Engineer: What chemical problem does this site pose for a nanobody?

Analyst: The target is a site-specific integrase from Cyclobacteriaceae, possibly just one domain of it; such enzymes cut and rejoin DNA. The site mixes greasy and aromatic side chains with acids, bases and asparagines, so a binder has to cover the greasy part while giving the charged groups suitable partners. All structures here are predicted, and every label of beneficial, neutral or deleterious is computed from the predicted interface, not measured.

Engineer: Here are the sequences, numbered straight along each chain.

Target: MTQNELDGLFNLDLSKDKRLDQVRDVFCFSCVTGFRYSDLEQLRREHIKEREIRLTIKKTKEALIVPLNVYSKLILEKYKERAYPLPVISNQKFNKYIKELCEKAEINEPLEIIRFRGAEKISKIYPKYKVISAHTGRKTFATLSLEKGIPAETVMKITGHADYKSFQRYVKVTEERKRNEMQKAWGAP

Starting nanobody, the first reference: QVQLQESGGGLVQAGGSLRLSCAASGRNSNFFAMGWFRQAPGKEREFVTAIYRYDSRTNYADSVKGRFTISRDNAKNTAYLQMNSLKPEDTAVYYCAGRRSVLDRDLTDMDYWGQGTQVTVSS

The first candidate combines R27W and V102F. What do the old residues do?

Analyst: Binder R27, in CDR1, forms a salt bridge with target E106 and hydrogen-bonds to its backbone. Binder V102, in CDR3, lies against target D7, F10, V70 and Y71. The pair is predicted to be strongly deleterious, so the reference stays. The model no longer places the binder reliably, so there are no new contacts to trust. Tryptophan cannot replace arginine's charge beside E106, which may contribute, but the two changes are not separated.

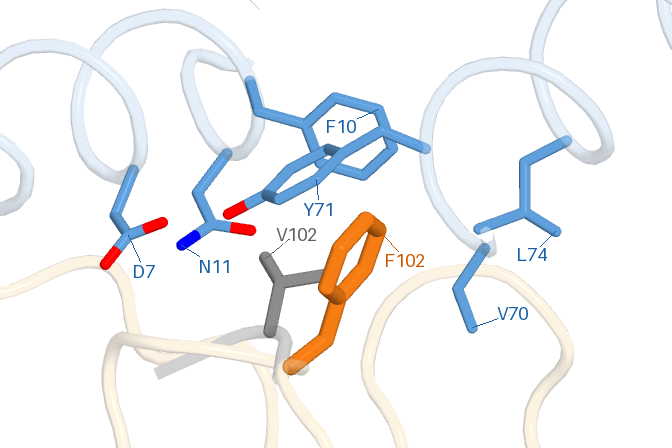
V102F, with the old side chain in gray, the new one in orange and target residues including D7, F10, V70 and Y71 in blue. Only one of the repeated predictions is pictured each time, with dashes for its possible hydrogen bonds; the text goes by what most predictions agree on, which may be fewer bonds.

Engineer: Next, Y54R in CDR2, with S101K and D111E in CDR3.

Analyst: Y54 rests on target F10, L74 and K78. S101 only grazes D7, and D111 has no steady target contact. The candidate is predicted to be beneficial and becomes the reference. R54 keeps F10, hydrogen-bonds to its backbone and gains a salt bridge with target D25, though target R24 and K78 place like charge nearby. K101 and E111 add no firm contact, and R100 loses a hydrogen bond to the N4 backbone. The new salt bridge is a plausible reason, not an isolated one.

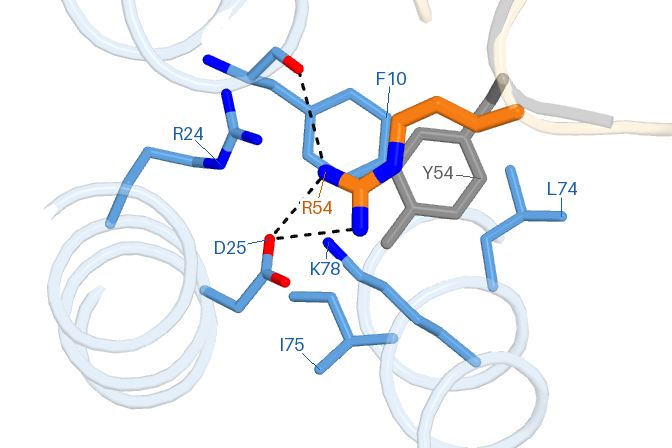
Y54R beside target residues including F10, R24, D25, L74 and K78.

Engineer: From that reference, R27Y and F32L, both in CDR1?

Analyst: R27 holds E106 by charge, while F32 lies against target F10 and L74. Together the changes are predicted to be strongly deleterious, and the reference is kept. Y27 has only slight contact with E106, and L32 leaves the greasy pair for a light touch on N11. Binder D55 also loses L74, and V102 loses V70. Losing both a charge and an aromatic ring probably hurts, but their shares are unknown.

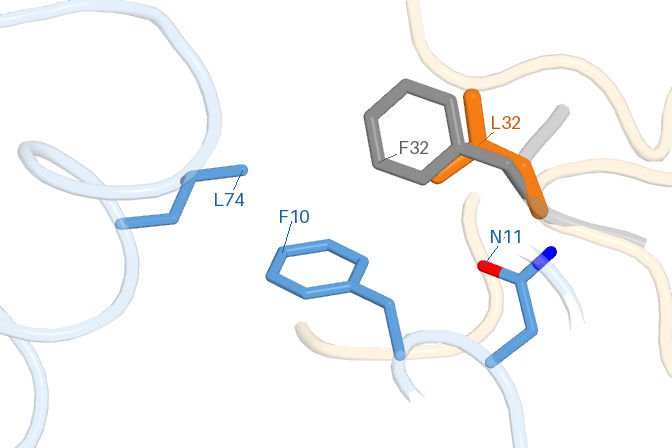
F32L near target F10, N11 and L74.

Engineer: What about F32T with D55M?

Analyst: F32 again covers F10 and L74, and D55, in CDR2, also touches L74. This candidate is predicted to be strongly deleterious and is dropped. M55 still reaches L74, but T32 merely brushes N11. Threonine is smaller and more polar than phenylalanine, so lost greasy cover at position 32 is the likelier cause.

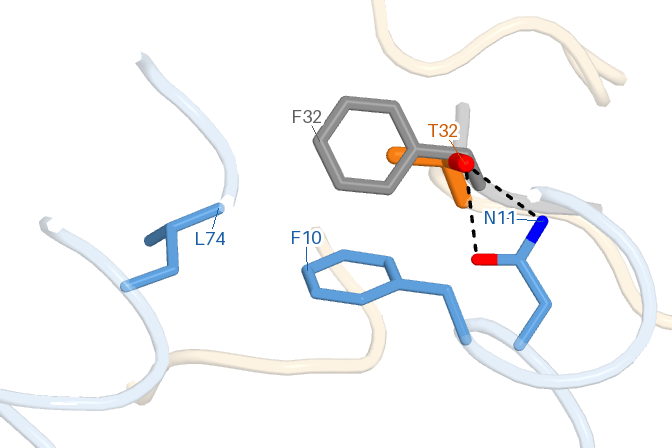
F32T near target F10, N11 and L74.

Engineer: Now F31V in CDR1 and D109V in CDR3.

Analyst: F31 makes only light contact with target N11, and D109 has no steady partner. The pair is predicted to be beneficial, and both changes carry forward. Yet V31 touches N11 no more firmly, and V109 still meets nothing. Nearby, L103 picks up V70 while V102 gives it up. These contacts don't explain the gain.

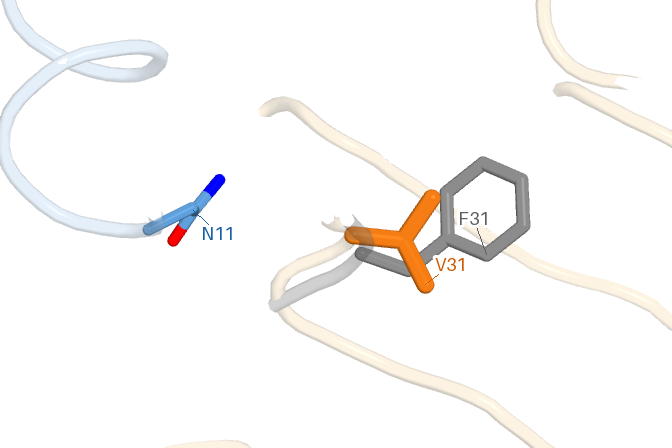
F31V beside target N11.

Engineer: With those in place, try R27M and V102I.

Analyst: R27 has its salt bridge with E106. V102 sits on D7, F10 and Y71, and its backbone hydrogen-bonds to D7. The candidate is predicted to be strongly deleterious, so the reference stands. No dependable placement survives. Methionine has no charge to offer E106, a likely weakness; isoleucine is a modest enlargement of valine, and its share can't be told.

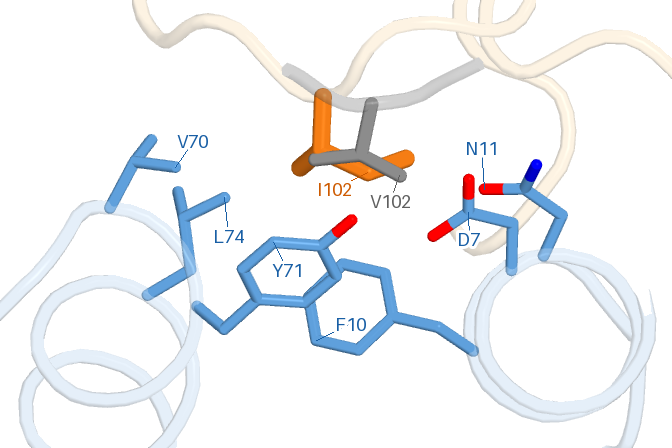
V102I among target residues including D7, F10, V70 and Y71.

Engineer: R54K keeps the positive charge. It comes with L103F.

Analyst: R54 contacts F10 and pairs with D25; L103 rests on V70 and Y71. Even so, the candidate is predicted to be strongly deleterious and isn't carried forward. K54 keeps F10 and hydrogen-bonds to its backbone, but the D25 salt bridge is gone and R24 is still close. F103 has only a loose hold on V70 and Y71. Both positions lose something, so neither can be singled out.

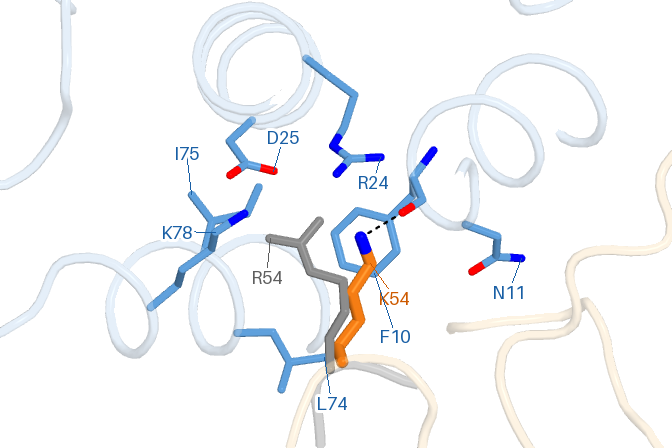
R54K near target residues including F10, R24, D25, L74 and K78.

Engineer: F32L returns, this time with D55T.

Analyst: F32 covers F10 and L74, and D55 adds contact with L74. The combination is predicted to be strongly deleterious, leaving the reference in place. The binder's position becomes unreliable. Leucine is greasy but lacks phenylalanine's ring, which may matter here, though D55T could share the blame.

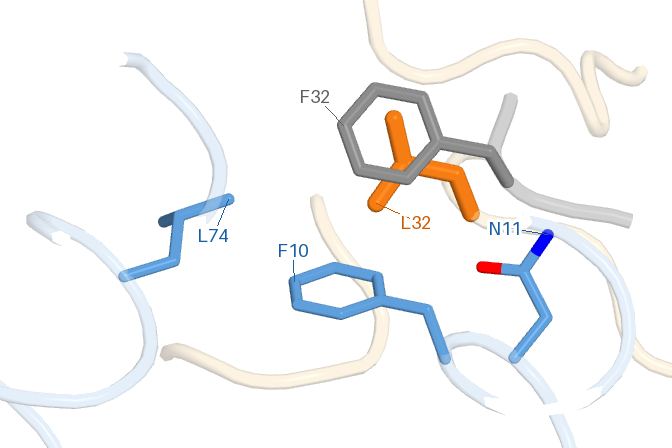
F32L near target F10, N11 and L74.

Engineer: A triple change: F32K, R100Y and V102L.

Analyst: F32 covers F10 and L74. R100 hydrogen-bonds to target N4, and its backbone bonds to N11. V102 meets D7, F10 and Y71. The triple is predicted to be strongly deleterious and is set aside, again without a trustworthy placement. A charged lysine is a poor substitute for an aromatic ring on a greasy patch, but three changes at once leave the cause open.

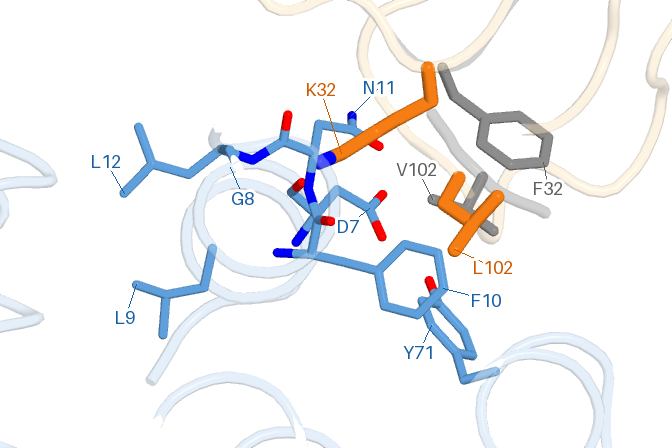
V102L and F32K, laid onto the earlier design's pose, near target residues including D7, F10, N11 and Y71.

Engineer: R100V and L103I, both in CDR3?

Analyst: R100 has the N4 and N11 hydrogen bonds, and L103 touches V70 and Y71. This pair is predicted to be strongly deleterious, so nothing changes in the reference. V100 keeps the backbone bond to N11 but loses N4. I103 keeps Y71 and loses V70, which V102 now touches. Those modest shifts don't account for so large a drop.

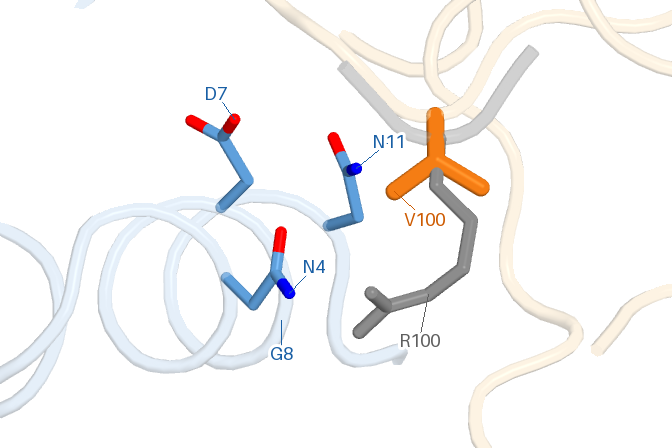
R100V near target N4, D7, G8 and N11.

Engineer: Next, R53G in CDR2 with R100L.

Analyst: R53 lies along N11 and hydrogen-bonds to its backbone; R100 bonds to N4 and N11. The candidate is predicted to be strongly deleterious and is rejected. G53 touches nothing steadily. L100 rests on N4 and D7 and keeps the backbone bond to N11. Elsewhere, F32 slips from F10 and L74 onto N11, and R27 loses its salt bridge. Glycine has no side chain to replace arginine's hold, which may help explain the shift.

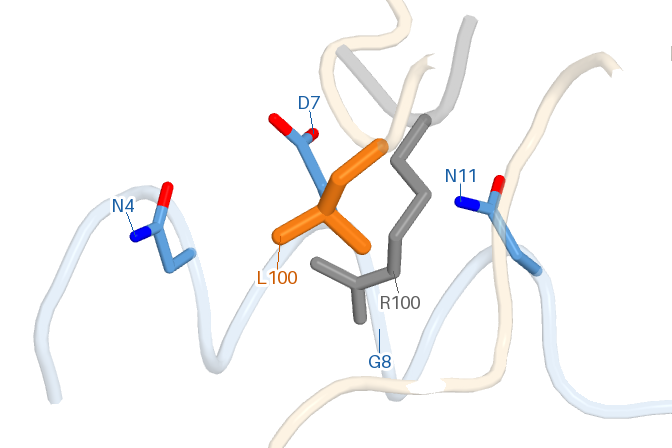
R100L near target N4, D7, G8 and N11.

Engineer: Then D104E and L107P, in CDR3.

Analyst: Neither D104 nor L107 has a steady target contact. The pair is predicted to be beneficial and joins the reference. E104 and P107 don't touch the target steadily either, and L103 actually loses V70. Any benefit must be indirect; the contacts don't reveal it.

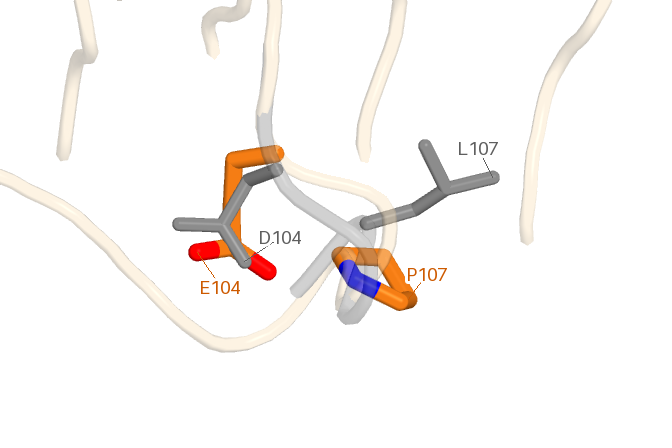
D104E and L107P, with no target residue close enough to be drawn.

Engineer: On this reference, R100K, V102K and L103I.

Analyst: R100 now has only its backbone bond to N11. V102 sits on D7, F10 and Y71, and L103 on Y71. The candidate is predicted to be strongly deleterious, so it goes no further, and its placement is unreliable. K102 would put a charge where valine met F10 and Y71, a likely mismatch, though the other two changes may contribute.

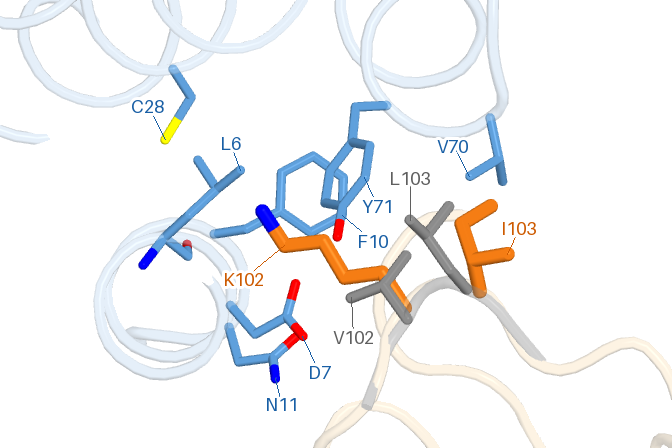
V102K and L103I, laid onto the earlier design's pose, near target residues including D7, F10, V70 and Y71.

Engineer: Does tyrosine work again at 54? The candidate is R54Y with V31L.

Analyst: R54 touches F10 and pairs with D25, near R24 and K78; V31 only skims N11. The pair is predicted to be strongly deleterious, and the reference holds. Y54 contacts F10 and L74 and hydrogen-bonds to D25, while L31 is as lightly placed as before. N30 loses its hydrogen bond to the D13 backbone. Losing arginine's charge beside D25 may matter, but the contacts don't fully explain the size of the drop.

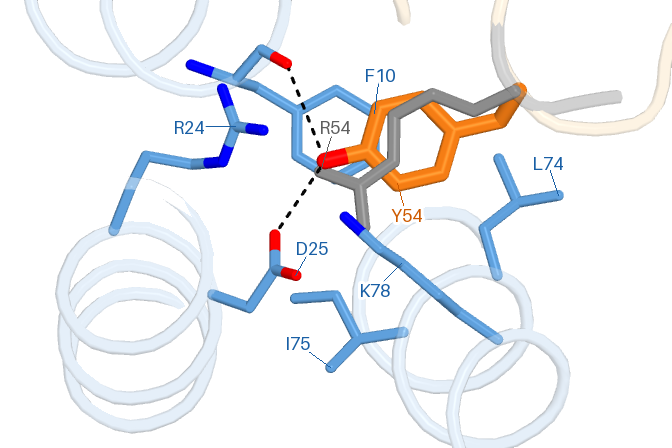
R54Y near target residues including F10, R24, D25, L74 and K78.

Engineer: And V31F with R105E?

Analyst: V31 has that slight contact with N11, and R105, in CDR3, has no steady one. The candidate is predicted to be neutral, so the reference is unchanged. F31 still contacts N11 only lightly, and E105 meets nothing. N30 loses L12 and its bond to the D13 backbone, apparently at little net cost.

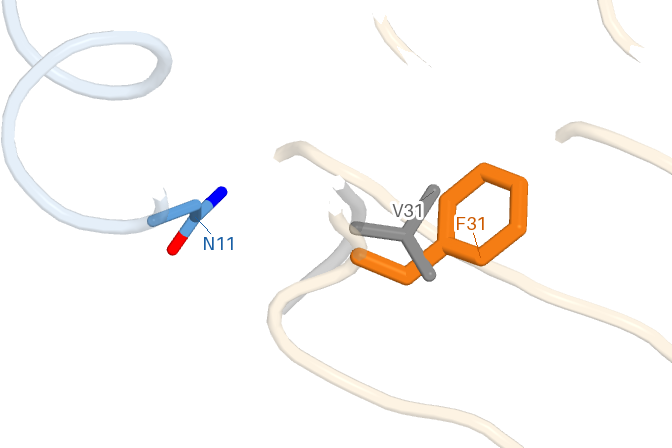
V31F beside target N11.

Engineer: Now R53Y and V102L.

Analyst: R53 holds N11 by contact and by a hydrogen bond to its backbone; V102 covers D7, F10 and Y71. The pair is predicted to be strongly deleterious and is not adopted. L102 keeps all three neighbours, but Y53 has no steady contact. R100 regains N4, while F32 loses F10 and N30 loses D13. The lost arginine contact at N11 is the likelier weakness, though V102L isn't cleared.

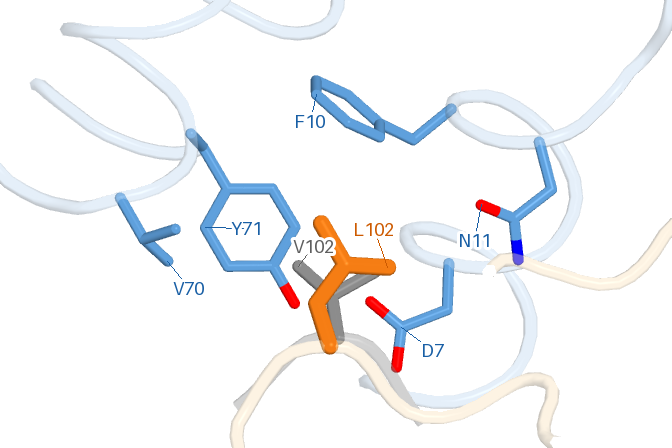
V102L near target D7, F10, N11, V70 and Y71.

Engineer: Which design stands best overall?

Analyst: The reference carrying Y54R, S101K, D111E, F31V, D109V, D104E and L107P. It is predicted to be far better than the start.

Final nanobody: QVQLQESGGGLVQAGGSLRLSCAASGRNSNVFAMGWFRQAPGKEREFVTAIYRRDSRTNYADSVKGRFTISRDNAKNTAYLQMNSLKPEDTAVYYCAGRRKVLERDPTVMEYWGQGTQVTVSS

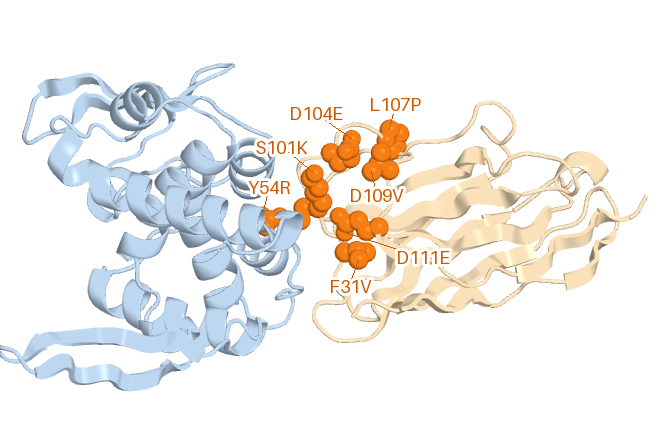
The whole final complex, with the target in pale blue, the binder in pale orange and the side chains that differ from the start as orange spheres.

Engineer: So what does this target want from a binder?

Analyst: The predictions favor an aromatic at 32 over F10 and L74; leucine, threonine and lysine all appear in failed combinations. They favor arginine at 27 for E106, at 53 for N11 and at 54 for D25, where even lysine came with a loss. They also favor small, greasy V102 against D7, F10 and Y71, and L103 on Y71. R100 is best kept, although its side-chain bond to N4 comes and goes even among the better designs.

Avoid stripping charge beside E106 or D25, or putting charge on the greasy patch. Position 31 accepts valine or phenylalanine, and changes away from the contacts can still help. Most of these changes were tried together, so each preference is a guide for single-change tests, not a settled rule.